# Design review: a minibinder against GldH

The target was GldH, a gliding motility lipoprotein from Bacteroidota; the sequence used may represent just one domain.

Target sequence: MAFILTSCDRNRVFDENKEIQNTVWNRHNIISFKVPVTDTLSINKIFVNIRHGGQYEKSNIYIFINIIDPSGNKLRDTVNCILADDKGKWYGSGLGDIFSCQILYKNNISFPHSGNYTFELEQAMRIDNLKNVEDVGIRVEKIK

The site lay mostly on strands. It included the target's stretch from G72 to D77, which offered backbone for hydrogen bonding, and nonpolar side chains such as I46, I67, L75 and I109. Loop residues I43, S110, F111 and P112 completed it, along with polar and charged neighbours including D69, K106 and N108.

Starting binder, 64 residues: MKEFKSFFEYGEVLGQLDLGDYLLAFFRDVDGDKKVTLYEKDEDENTLYYLDTVKLPADFEVNF

Computed backbone of the complex, before any changes:
Amino acid sequence: MAFILTSCDRNRVFDENKEIQNTVWNRHNIISFKVPVTDTLSINKIFVNIRHGGQYEKSNIYIFINIIDPSGNKLRDTVNCILADDKGKWYGSGLGDIFSCQILYKNNISFPHSGNYTFELEQAMRIDNLKNVEDVGIRVEKIK
Amino acid sequence: MKEFKSFFEYGEVLGQLDLGDYLLAFFRDVDGDKKVTLYEKDEDENTLYYLDTVKLPADFEVNF
């Protein structure tokens, strides 16, 4: 058993990222993901994916998350994505001057209805043009 | 839509209290802890705004 294919992400339900044009995330730029769900019994984690440059000017990023269920019911939430420790060292991993983070948003959740769940992400930093954000994304993975 | 349901509470839904502008959702999470989440309602936009979640005592009874 010498070959464990770690690229086989067995618990992945969804993992997509979208590029931020010119690495500047405008406050009105809503990044949207359609998450098709057929398994309403599994328990999941939801992560916010952030890739940022080393020139990013803050240690965190506030993100508004709007979630629209298959019936059109909406949930609006705010997540504080901590990107660096108290000394300014980036938590993210990667090569060069790009840091990739997965920020736990929700743990131990289930989707009560099958269908498409739309996740909309907006930056909430009170800055019209937030610089040095490469990509943002959503990951959903099964726990059990 | 006139009825809000939490679609992210978590193993077992214990109940809900509709307080007009606010909604309390009671649940038992997958670790067995009883919790309550407070939402603000916007019925015109069919939207719940998450405000906070608080852990409840293990012997708290939900009987709505």

In the starting model, the binder's strand 4 ran alongside the target's K74 and R76, joined to them through the backbones of L48 and Y50. A binder loop carrying F7, F8 and Y10 covered the nonpolar patch. The binder's Y39 rested against target L75, and its V30 against target I43 and N108.

All structures and outcomes here were computed, not measured, with each effect judged by comparing predicted interfaces. Every mutant was built from the best design at that point, called the parent, and compared with it.

## 1. F8->Q

The F8->Q mutant was predicted to be less able to bind the target than the parent. In the binder's loop, F8 had lain against the target's I67, I109 and F111. With glutamine there, the binder could not be placed reliably, so no new contacts could be read. A polar amide was probably a poor substitute for a phenyl ring among side chains that offered it no hydrogen bonds. F8 was kept.

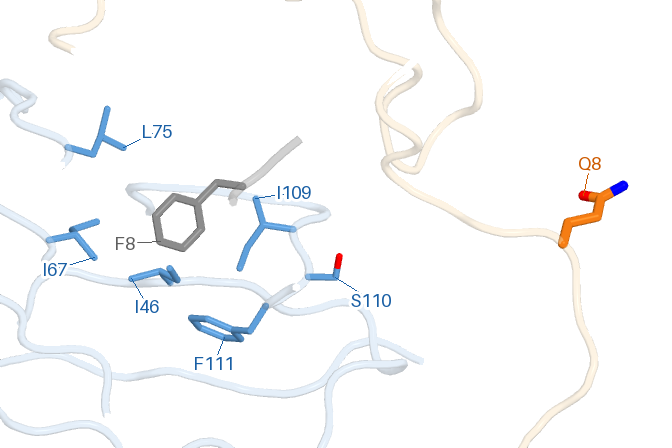
F8->Q laid onto the parent's pose near target I67, I109 and F111, with the old side chain gray, the new one orange and the target's residues blue. Here and below, any dashes link polar atoms that lie close in one sampled model; the text follows the consensus of the predictions, so the two can differ.

## 2. E9->H and E45->P

Under E9->H and E45->P together, interaction with the target was predicted to be strongly favoured. The binder's E9 had made no consistent contact, whereas H9 formed a backbone-to-backbone hydrogen bond with target S110 and leaned against P112. Binder E45 had only grazed target K74, and P45 made no lasting contact.

The surrounding loop shifted too. Binder F7 gained target I67 and Y117 while leaving N73, and F8 reached K106. Binder Y10 and V30 both lost target N108. A histidine ring can lie against proline, which may have helped seat the loop, but this mutant could not separate the effects of the substitutions. Both were carried forward in the new parent.

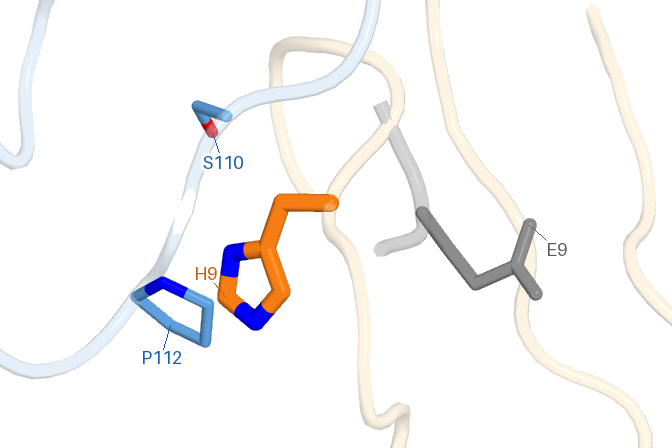
E9->H in the binder, shown with target S110 and P112.

## 3. F7->Y and D44->Q

With F7->Y and D44->Q, the modelled interface became much weaker. The binder's F7 had been surrounded by target I67, D69, K74, L75 and Y117, while D44, in another loop, only brushed K74. The mutant had no dependable placement on the target. Given how much F7 touched, crowding from the added hydroxyl was a plausible cause, though D44->Q could not be excluded. Neither substitution was retained.

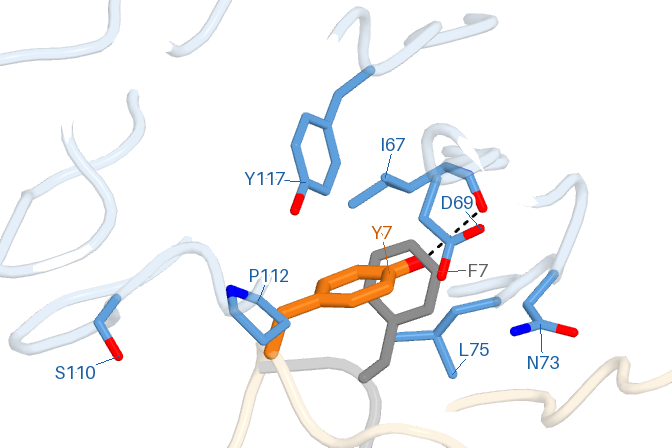
F7->Y in the binder, shown with target I67, D69, N73, L75 and Y117.

## 4. Y10->V

Predicted binding after Y10->V was greatly reduced. The binder's Y10 had lain against target I109, but valine only skimmed I109 and N108. Binder Y50 also lost target L75 and K106, and new contacts from binder F7 to target N73 and from V30 to N108 did not compensate. The short, branched side chain apparently lacked the reach of tyrosine from this loop position. The parent was unchanged.

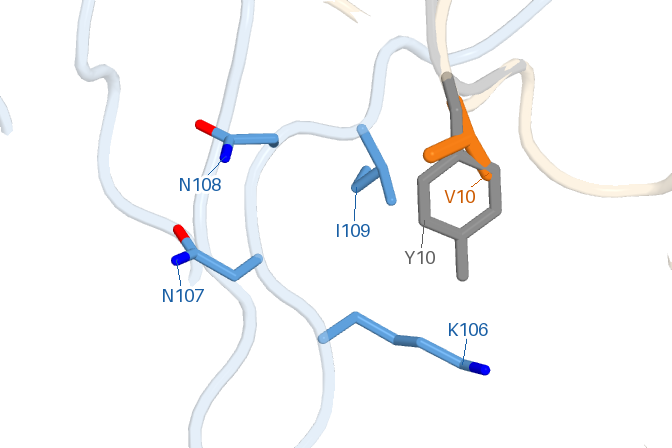
Y10->V in the binder, shown with target K106, N108 and I109.

## 5. F7->I

Carrying F7->I, the design was expected to be a far weaker binder than the parent. Like the phenylalanine, the binder's I7 touched target I67, D69 and L75, and it added N73, but it lost K74 and Y117. Binder Y50 again came away from target L75 and K106. Both side chains were nonpolar, so the result suggested that shape mattered: a flat ring could extend to the target's Y117 where a branched chain could not. F7 stayed.

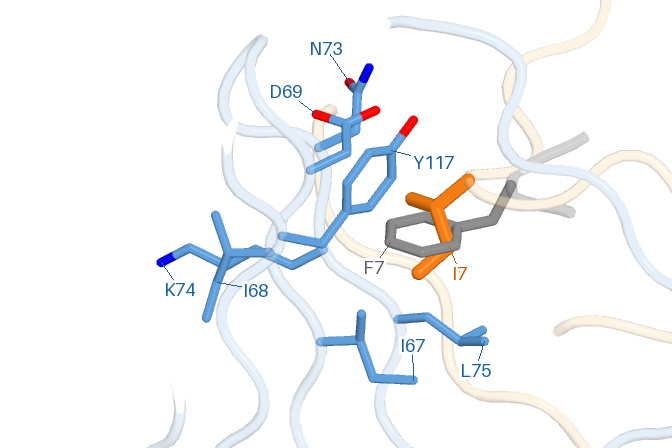
F7->I in the binder, shown with target I67, D69, N73, K74, L75 and Y117.

## 6. F8->A

The F8->A mutant performed far worse than the parent in the prediction. In this parent, the binder's F8 sat among target I46, I67, L75, K106, I109 and F111. Alanine left the binding arrangement unresolved, presumably because a methyl group could not fill that space. Taken with F8->Q, this suggested that the position needed both bulk and nonpolar character. The substitution was discarded.

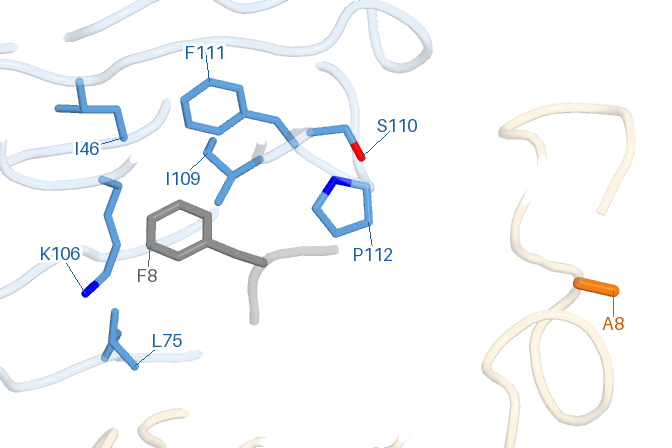
F8->A laid onto the parent's pose near target I46, L75, K106, I109 and F111.

## 7. Y10->A and L48->Y

The mutant with Y10->A and L48->Y was predicted to be much less able to bind. The binder's A10 still touched target I109 and also met I43, while Y48 kept the strand's backbone hydrogen bonds to K74 and R76. Binder H9 gained a further hydrogen bond involving the backbone at target S110 but slipped off P112. Binder Y50 lost target K106, and V30 regained N108.

Shrinking position 10 had already been costly with valine, so alanine may have accounted for the decline. The effect of a larger ring at position 48 remained unknown. Neither change went forward.

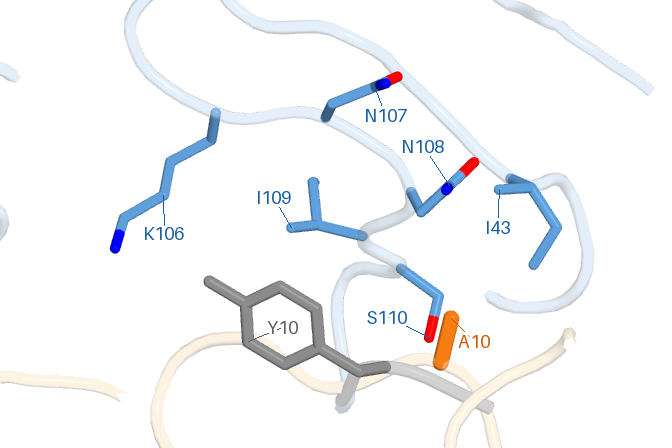
Y10->A in the binder, shown with target I43, K106, N108 and I109.

## 8. L48->E

Under L48->E, the computed interaction was strongly disfavoured. The binder's L48, on strand 4, had paired through its backbone with target K74 and R76; the glutamate mutant yielded no trustworthy pose. An acid might have seemed well matched to those basic residues, but backbone pairing does not mean that side chains meet. Neighbouring side chains on a strand point to opposite faces, so the charge may instead have faced nonpolar surroundings near target L75. The parent kept L48.

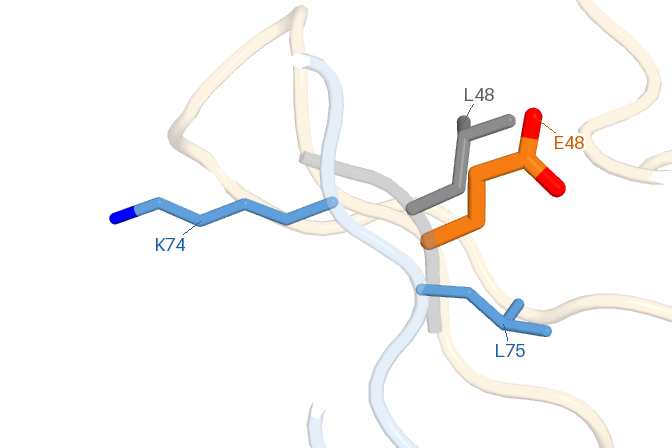
L48->E in the binder, shown with target K74 and L75.

## 9. L48->M

With L48->M, the predicted interface became stronger. The binder's M48 made the same backbone hydrogen bonds to target K74 and R76 as leucine had. The differences appeared elsewhere: binder Y10 formed a hydrogen bond to target K106 and F7 regained N73, while Y50 lost K106. Methionine is nonpolar like leucine but unbranched and more flexible, which may have let the interface settle, although its own contacts did not explain the gain. This mutant became the parent, carrying H9, P45 and M48.

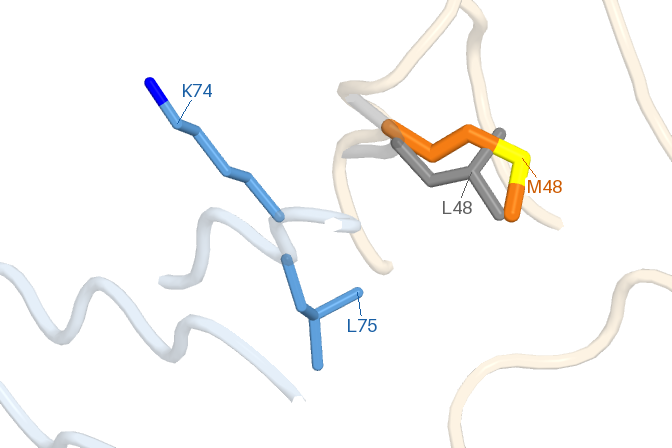
L48->M in the binder, shown with target K74 and L75.

## 10. H9->E

Modelled binding after H9->E fell sharply. Restoring the original glutamate removed the side chain that had rested on target P112, at a position whose backbone had bonded to S110, and the complex could no longer be modelled with confidence. Because P45 was still present, this mutant isolated the value of histidine in the current parent. A ring probably suited the proline surface better than a flexible, charged side chain did. H9 was retained.

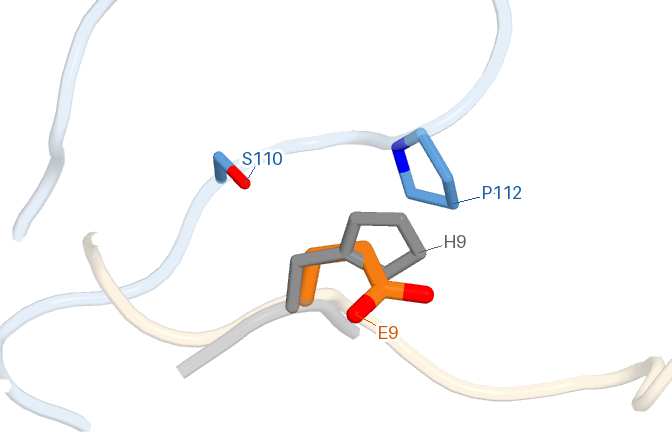
H9->E in the binder, shown with target S110 and P112.

## 11. N46->D and T47->P

Carrying N46->D and T47->P, the design was predicted to bind far more weakly than the parent. The binder's N46, in the loop leading into strand 4, had made a backbone hydrogen bond with target K74, and T47 had lain against K74 and R76. No reliable pose emerged for the mutant. Proline lacks a backbone amide hydrogen and tends to distort strands, so it may have disrupted the pairing, but the new charge at position 46 was not tested alone. Both were dropped.

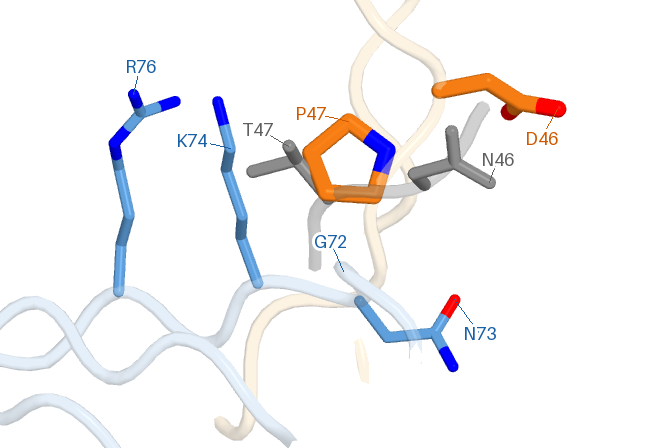
T47->P and N46->D laid onto the parent's pose near target G72, N73, K74 and R76.

## 12. Y10->V

Tested in the parent containing M48, Y10->V performed far worse than that parent in the model. The binder's Y10 now had a hydrogen bond to target K106 as well as its contact with I109. Valine could not make that bond and came only marginally close to N108 and I109. Binder F8 lost target L75 and T47 lost R76, while V30 picked up N108. The same outcome in both backgrounds supported a need for a long side chain here, and Y10 stayed.

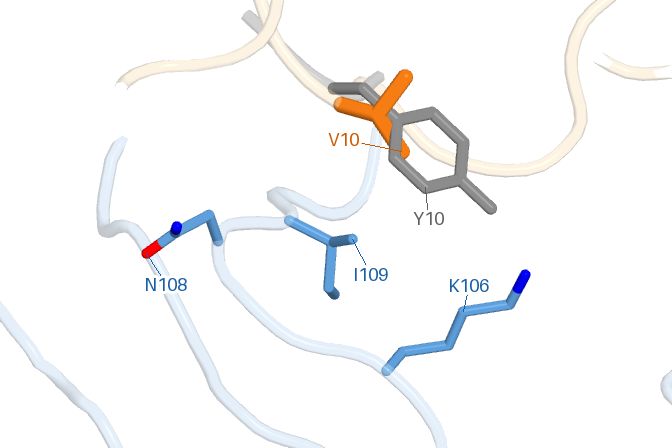
Y10->V in the binder, shown with target K106, N108 and I109.

## 13. Y39->E

The Y39->E mutant was expected to be much less able to bind the target. The binder's Y39, on strand 3, had covered target L75, which binder F7, F8 and Y50 also touched. With glutamate, the binder's position on the target became uncertain. Placing a charge beside this shared nonpolar contact was probably unfavourable, and losing the ring may also have loosened the binder's own packing. The change was not kept.

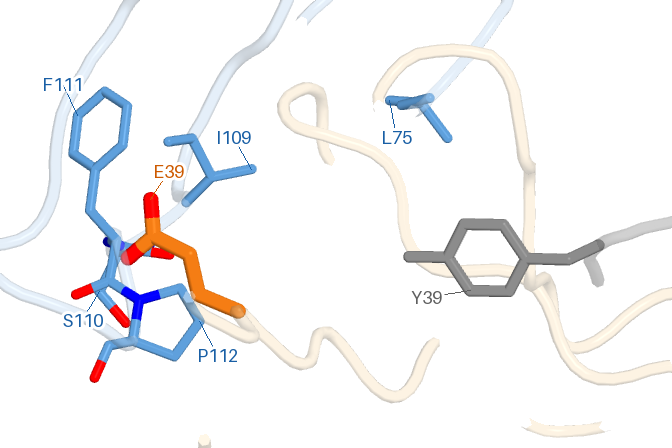
Y39->E laid onto the parent's pose near target L75, I109 and F111.

## 14. Y10->F

Under Y10->F, the predicted interaction was heavily disfavoured. The binder's F10 remained against target I109 but lost the hydrogen bond to K106, and an extra backbone-mediated bond between binder H9 and target S110 did not offset this. Only a hydroxyl had been removed, so ring size alone was evidently insufficient. Together with the valine mutants, this suggested that tyrosine supplied both reach and a polar tip. The parent stood.

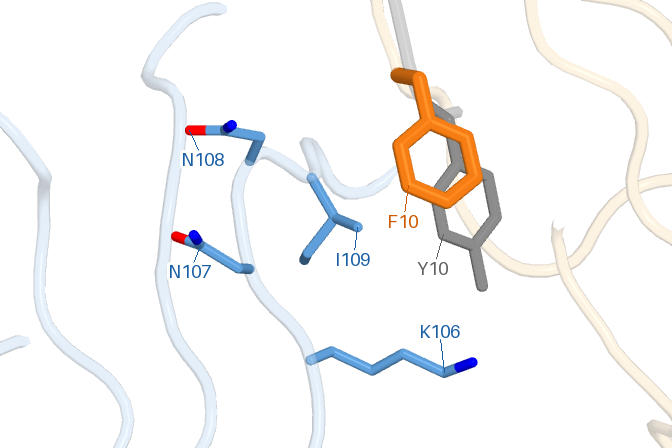
Y10->F in the binder, shown with target K106, N108 and I109.

## 15. H9->Q and Y49->D

With H9->Q and Y49->D, the computed interface became far weaker. The binder's Q9 kept the backbone pairing with target S110 and added further contact there, but lost P112. On strand 4, D49 still touched target R76, as Y49 had, and formed a salt bridge with it, as did binder D42. Binder V30 gained target N108, while F7 lost Y117 and F8 lost L75.

Salt bridges near solvent often contribute little, and these apparently could not make up for poorer nonpolar contact. The decline could not be assigned to either substitution, and neither was kept.

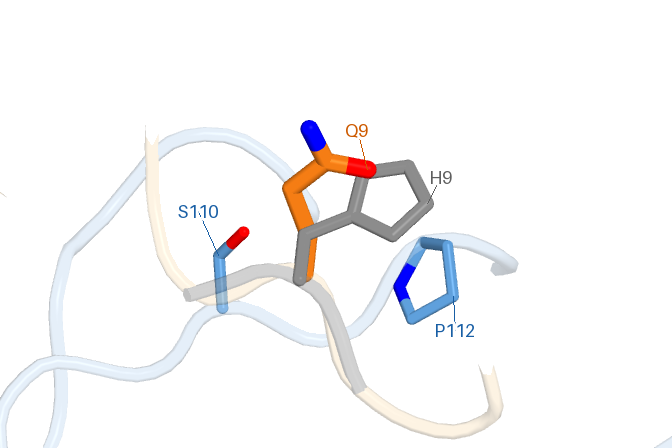
H9->Q in the binder, shown with target S110 and P112.

## 16. F7->Y and M48->V

Predicted binding after F7->Y and M48->V was greatly reduced. The binder's Y7 made a hydrogen bond to the backbone of target K74 and stayed against N73, K74 and L75, but gave up I67, D69 and Y117. Binder V48 preserved the backbone pairing with target K74 and R76, and V30 gained N108. The hydroxyl may have drawn the ring out of its nonpolar seat. That reading agreed with mutant 3, but F7->Y was never tested alone, and valine may have contributed. Both changes were rejected.

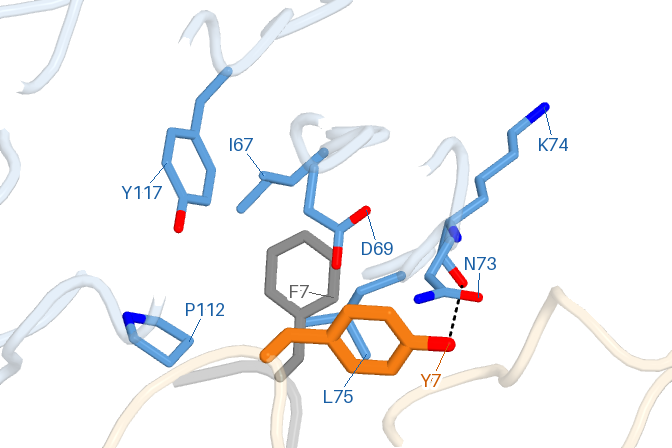
F7->Y in the binder, shown with target I67, D69, N73, K74, L75 and Y117.

## The best design and what the predictions favoured

The best design was mutant 9, combining E9->H, E45->P and L48->M. Its interface was modelled with confidence, and it was predicted to bind far better than the starting design.

Final sequence: MKEFKSFFHYGEVLGQLDLGDYLLAFFRDVDGDKKVTLYEKDEDPNTMYYLDTVKLPADFEVNF

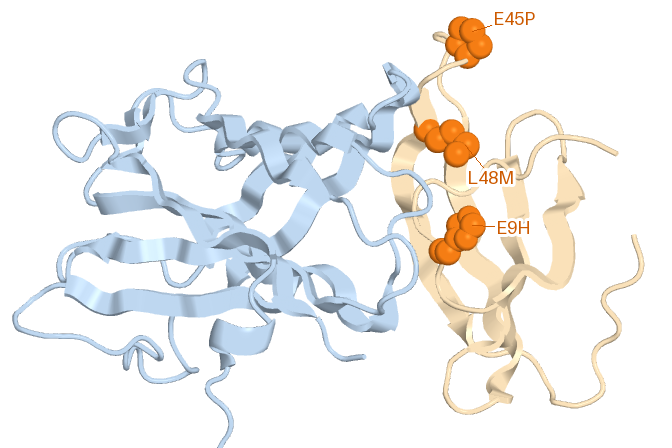
The whole final complex, with the target pale blue, the binder pale orange and the side chains that differ from the start as orange spheres.

The predictions favoured an aromatic binder loop at positions 7 to 10. Phenylalanine suited position 7, reaching target I67, L75 and Y117, and position 8, amid target I46, I67, I109 and F111. Histidine suited position 9 against target P112, with its backbone bonded to S110. Position 10 called for tyrosine, with the ring on target I109 and the hydroxyl available to K106.

They also favoured an intact pairing of binder residues 46 to 50 with the target's strand at K74 and R76, with binder Y39 covering target L75. Flexible, nonpolar methionine was the best residue tried at position 48, while the value of P45 remained unresolved.

The changes to avoid were smaller side chains in the aromatic loop, a polar residue at position 8, and glutamate at 9, 39 or 48. Tyrosine at 7 and proline at 47 were suspect, though tested only in combination. In these models, no added hydrogen bond or salt bridge made up for rings pulled away from the target's nonpolar patch.